# Fitting a nanobody to a charged helix on a DUF1330 protein

How do you grip a surface where a small greasy patch is surrounded by charges? Burying hydrocarbon is favorable, but taking water away from a charged side chain is costly unless a polar partner replaces it. A DUF1330 domain-containing protein from a Chloroflexota bacterium poses this problem along a helical face and a nearby loop.

The target sequence: MRASSDSSLISIPPCHHYRRTEPVCALEVELSAYLIVIDTEVSGPDVLSDFAERMTAATLEYGGKYLVRGGDIDVLGGDVSPQRVTVVEFGDADQARALLKSDVFAELSKVRNTAARGNTMIVEGV

The starting nanobody: EVQLVESGGGQVETGGSLRLSCQASGSISSIIVMAWFRQRPGKEREFVATIDRRGTSTTYGSSVKGRFTISRDNAKSTVYLQMNSLKPEDTAVYYCYADMGREVSWGQGTQVTVSS

A model of the two together, with the target as the first chain:
């Protein structure tokens, strides 16, 4: 069971986060992480063509899987009106951070910033 | 709509070589990146190599860098994966991948088996 660990196979528990006193199996379950880019302004579509090729290659190299990539947005409330949303899933947050710390990402971010404005974040999943 | 057909898989001894091919058809002008992925037994599908439209920029997964080479022949709409110095750990189903931005296409895969 545990799955070890504790109790919790089947769903049992085990085991993903820990408690000091609990003895658990060594099998660790990594939580997925999501790079989320919300663009509130997009002003340079021609610049974004070269960005797309290079960013796609870098994202794939670092283990990212695109889940959302400029699909239609239905804004249901709030004050923000995003123009484009990108969501990339990684096997864990360390992979996502490795991409964000890479020289290639730094270079590509400069290119993107000439053509878009918005927010970028990494969020862990469940 | 882009369709991808892989070929060139097979069985080879450790240290051997194989060349995989992936021919694209359909709306191929929309492709921005071509790549190879693989799925080893019991593992998730993992990145192997990419190539851009012009064939001038390539990237490789760390476990294959120096041994595998991706290339393309645009006249034949075909991307290749030359796999040298093969190891048992390279045994996998290899998948061709095409990225069109809002859509992606996968081939059905070709088996590569590297025997000890």

Residues are numbered sequentially along each chain, not by an antibody scheme, and belong to the nanobody unless marked as the target's. Every structure and binding effect here is computed rather than measured.

At the start, framework residues F37 and F47 gather around target L60, along with T50 in CDR2 and Y97 in CDR3. In CDR1, I32 and V33 lean on the helix. R53 forms a salt bridge with target E53, and D99 forms one with target R69.

## R53K/T59N/G101D

What happens when CDR3 gains an acid and CDR2 takes two mild swaps? The mutant is predicted to bind worse. D101 keeps the glycine's backbone hydrogen bond to target R69 and adds salt bridges to target R69 and R84, while N59 settles against target E61. K53, however, trades its salt bridge with target E53 for packing and a backbone hydrogen bond. The new charge pairs may not repay the cost of shedding water.

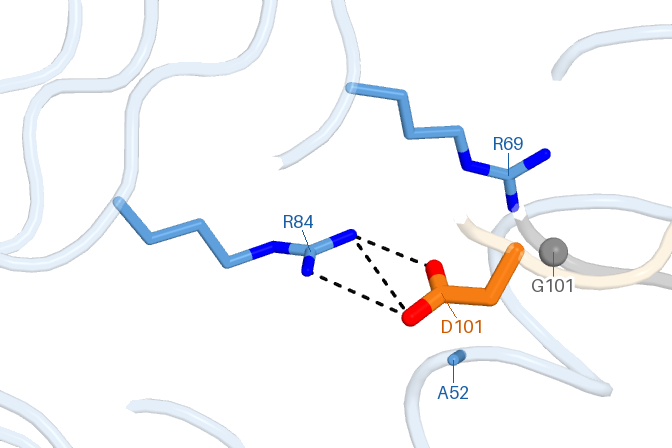
G101D beside target A52, R69 and R84, with the old residue in gray, the new one in orange and the target's residues in blue. The close-ups each come from a single predicted structure, whose polar contacts are dashed; a bond that most other predictions lack is treated as absent in the text.

## T50G/T59I/R102Y

Can glycine, isoleucine and tyrosine replace two threonines and an arginine? Predicted binding is far worse, with no reliable placement on the target. T50 rests on target A57 and L60, and R102 hydrogen-bonds to the backbone of target G70, so the edits plausibly remove support from both helix and loop.

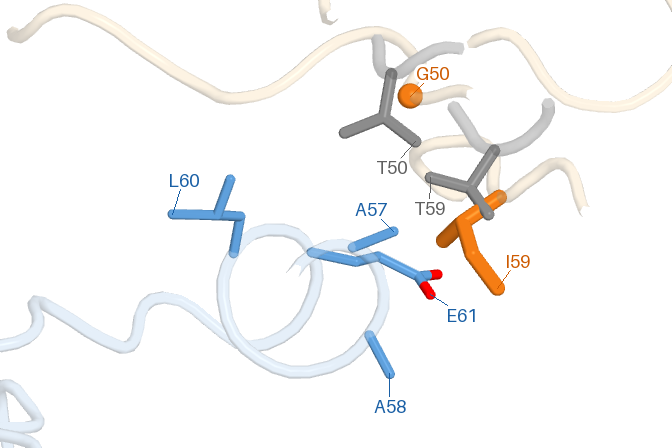
T59I and T50G near target A57, L60 and E61.

## I32V/T59A/R102K

What about trimming three side chains? This mutant is also predicted to bind far worse, and its position is uncertain. Valine may fall short of target A52, which I32 touches, and lysine may not reproduce arginine's hydrogen bond to target G70.

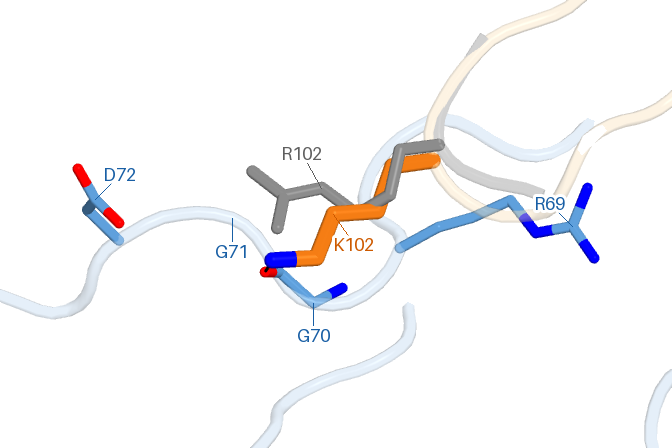
R102K beside target R69, G70, G71 and D72.

## V33L/Y97W/D99E

How does the interface take larger residues of similar chemistry? The prediction is far worse binding, without a dependable complex to inspect. V33 meets target E53 and T56, Y97 meets target L60, and D99 pairs with target R69. Extra bulk could upset any of these fits.

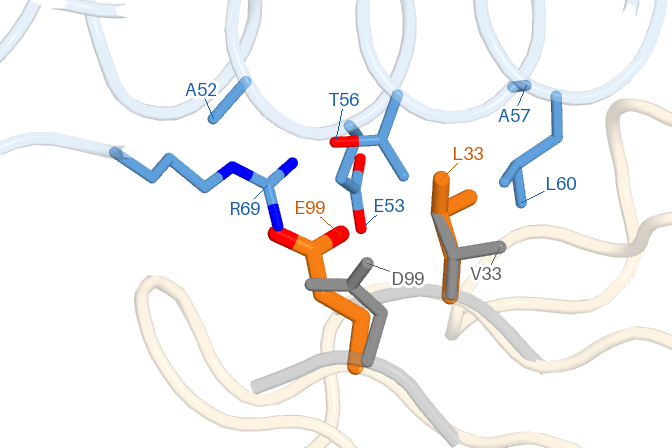
V33L and D99E laid onto the earlier design's pose, with target E53, T56 and R69.

## D99I/R102D

Suppose CDR3 loses one charge and reverses another? Binding is expected to be far worse. No trustworthy structure emerges, but isoleucine cannot keep D99's salt bridge to target R69, and aspartate cannot donate a side-chain hydrogen bond to the target's backbone as arginine can.

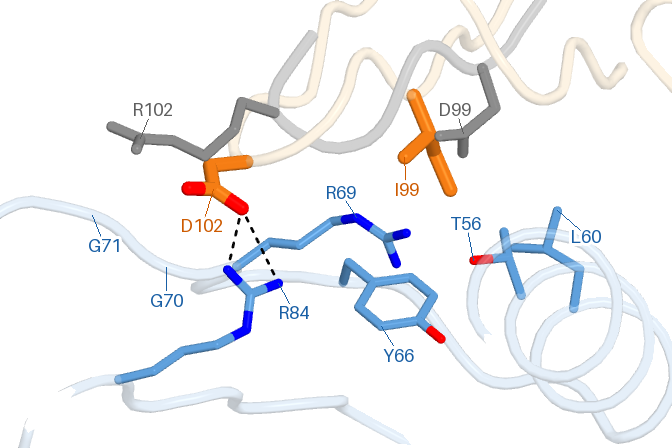
R102D and D99I near target T56, R69 and G70.

## I32V/V33L/G101N

What comes of shifting bulk within CDR1 and putting asparagine in CDR3? The mutant is predicted to bind far worse, and its contacts are unresolved. Reshaping I32 and V33 may disturb their fit against target A52, E53 and T56, though the loss of a flexible glycine could also matter.

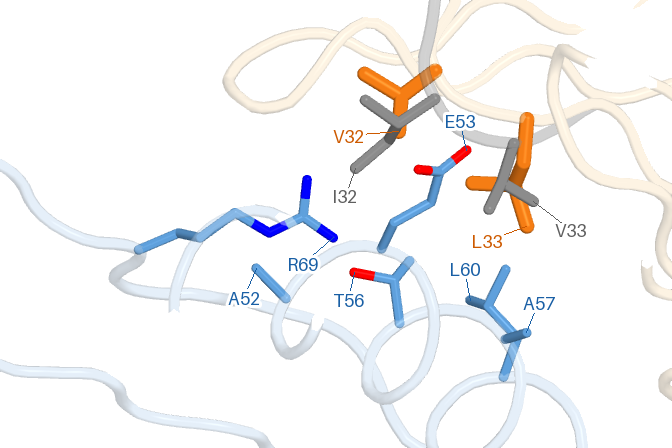
V33L and I32V alongside target A52, E53 and T56.

## A35L/R53K

How does leucine at 35 combine with lysine at 53? Modelled binding is far worse, with no settled arrangement of the partners. A35 only grazes target L60, and leucine might crowd the residues already gathered there. Lysine may again forfeit the salt bridge to target E53. The starting nanobody remains the best design so far.

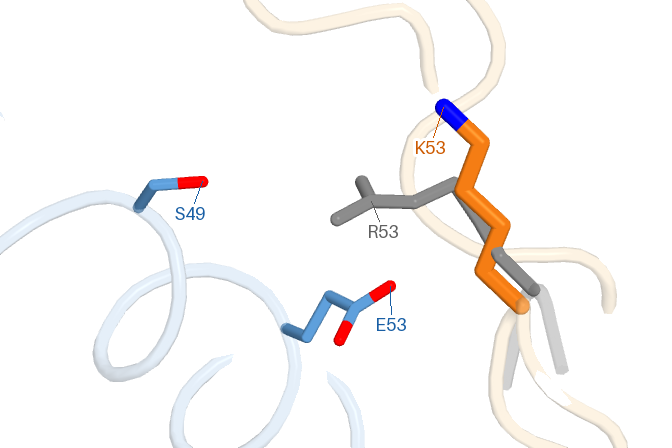
R53K laid onto the earlier design's pose, near target S49 and E53.

## I32F/Y97F/G101W

What do three aromatic edits bring? This mutant is predicted to bind better and becomes the best design so far. Where I32 touches only target A52, F32 also covers target E53 and T56, although V33 loses its contact with target E53. F97 stays on target L60 without the hydroxyl.

W101 retains the backbone hydrogen bond to target R69 and now lies against target A52 and R69. A broad aromatic ring suits both alanine's methyl group and arginine's flat, charged end. That may explain the gain, but the three edits cannot be separated.

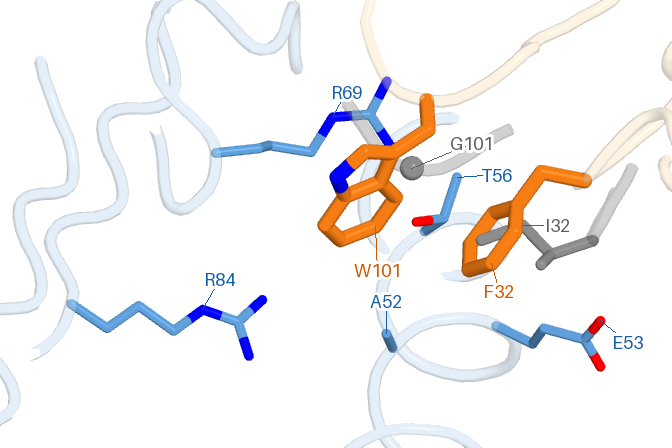
I32F and G101W with target A52, E53, T56 and R69.

## R54K/D99K

With those aromatics carried forward, how do two lysines fare? Predicted binding becomes far worse, and no clear docking geometry remains. Nanobody R54 only brushes target D50 and E53, so suspicion falls on D99K, which turns the salt-bridge partner of target R69 into a like charge.

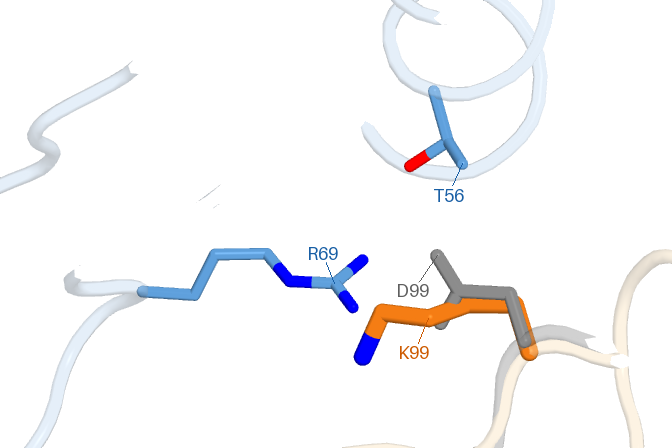
D99K laid onto the earlier design's pose, beside target T56 and R69.

## D52N/S57R/T59V

What if CDR2 becomes more positive and gains a valine? The mutant is predicted to bind far worse and cannot be placed reliably. The old contacts do not explain this: D52 sits near a like charge on target E53, S57 has no steady partner, and T59 only skims target A57 and E61. D52 might help shape its own loop.

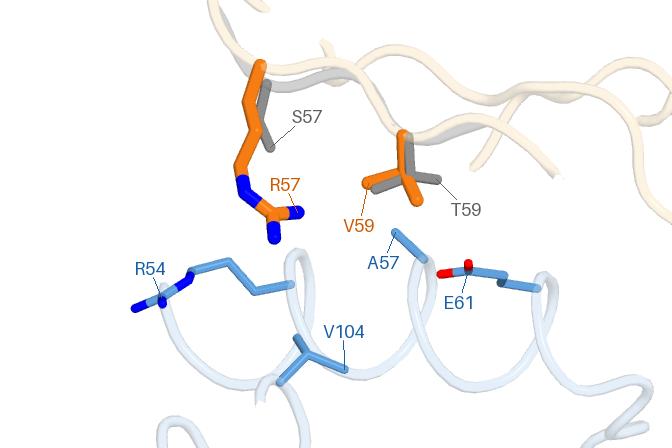
T59V and S57R laid onto the earlier design's pose, near target R54, A57 and E61.

## R53N/W101D

Can short polar residues stand in for arginine and tryptophan? Far worse binding is predicted, with the complex left uncertain. Asparagine cannot keep R53's salt bridge to target E53. Aspartate offers target R69 an opposite charge, but lacks the ring that covers target A52 and R69.

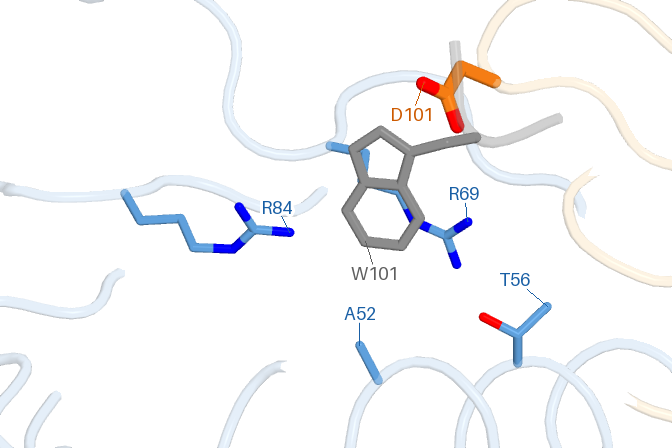
W101D among target A52, T56, R69 and R84.

## R53S/T59V

How about serine at 53 and valine at 59? The pair is predicted to bind better, and both edits join the best design so far. S53 replaces arginine's packing and salt bridge with a hydrogen bond to target E53, so that charge pair is dispensable here. V59 rests against target E61, which threonine hardly reaches, perhaps using the hydrocarbon stem of the glutamate. T59V also appears in D52N/S57R/T59V, a reminder that a mutant's outcome is no verdict on each edit.

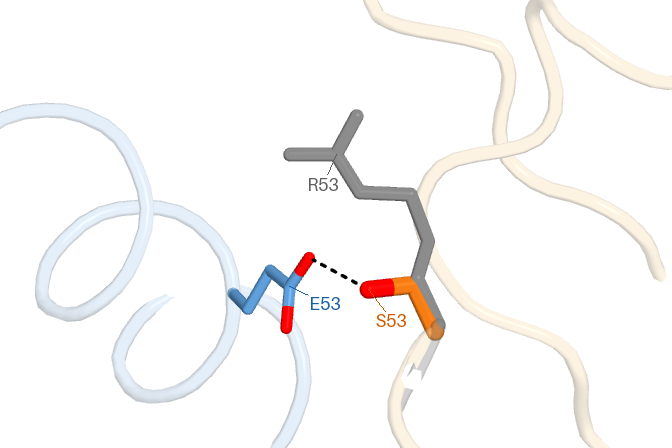
R53S next to target E53.

## F32S/S57R/E103L

What follows from swapping a ring for serine, adding an arginine and removing an acid? Predicted binding is better again, and all three edits are carried forward. R57 forms a salt bridge with target D50 and lies along target R54 despite their like charges, where S57 has no lasting contact. R102, though unedited, gains packing against target G70 and a hydrogen bond to the backbone of target R69.

Meanwhile, S32 gives up phenylalanine's helix contacts, and position 103 has no steady partner before or after. The gains elsewhere apparently outweigh the missing ring.

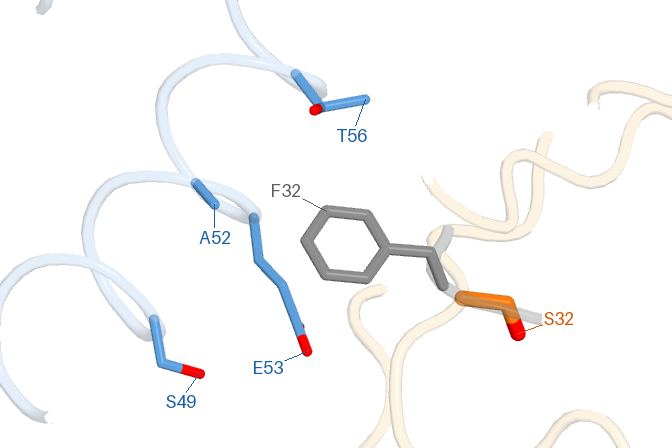
F32S near target A52, E53 and T56.

## D52K/V59H/F97Y

What does reversing the charge at 52 do, alongside a histidine and a restored tyrosine? The mutant is expected to bind far worse, and its new contacts cannot be trusted. Lysine looks a natural partner for target E53, yet both mutants that replace D52 do poorly, consistent with a structural role. Histidine could also spoil V59's fit against target E61, and tyrosine returns a hydroxyl near target L60.

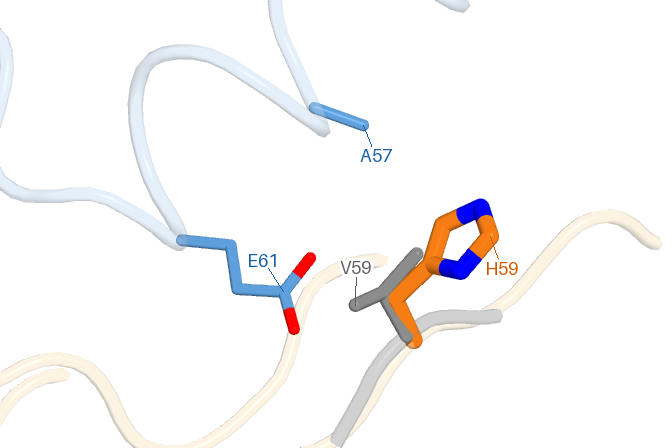
V59H laid onto the earlier design's pose, beside target A57 and E61.

## S30K/V33S/T50I

And if CDR1 becomes more polar while position 50 becomes greasier? This mutant is predicted to bind worse, so its edits are dropped. S33 hydrogen-bonds to target E53 but loses valine's packing on target E53 and T56. I50 keeps target A57 but loses target L60, and D99 no longer rests on target T56. K30 finds no stable partner where serine grazes target E53. The new hydrogen bond seems too little to offset the lost packing.

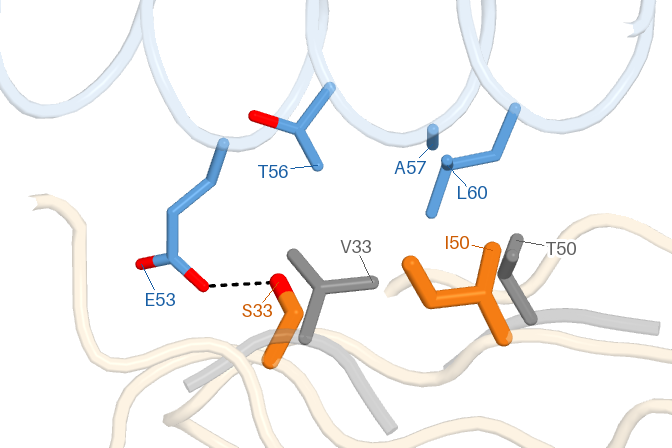
V33S and T50I with target E53, T56, A57 and L60.

## What this target wants

The best design overall carries I32S/R53S/S57R/T59V/Y97F/G101W/E103L and is predicted to bind far better than the start, with a confidently modelled interface.

Its sequence: EVQLVESGGGQVETGGSLRLSCQASGSISSISVMAWFRQRPGKEREFVATIDSRGTRTVYGSSVKGRFTISRDNAKSTVYLQMNSLKPEDTAVYYCFADMWRLVSWGQGTQVTVSS

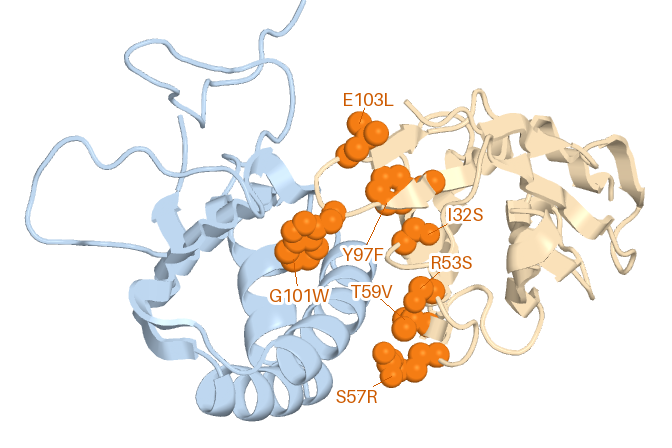
The final complex, with the target in pale blue, the nanobody in pale orange and side chains that differ from the start as orange spheres.

The predictions favor a snug, mostly nonpolar center: aromatics at 37, 47 and 97 and threonine at 50 around target L60, flanked by valines at 33 and 59. At the target's loop, they favor aspartate at 99 to pair with target R69, tryptophan at 101 to cover it, and arginine at 102 to hydrogen-bond to the backbone. Along the charged rim, they favor serine at 53 for target E53 and arginine at 57 for target D50. Position 32 need not make contact.

The predictions disfavor mutants that replace V33, T50, D52, D99 or R102, enlarge A35, or put aspartate or asparagine at 101. Because the edits come in groups, these position-by-position preferences are inferences. Together they suggest preserving the central packing and the target R69 salt bridge, and treating an opposite charge alone as too little reason for an edit.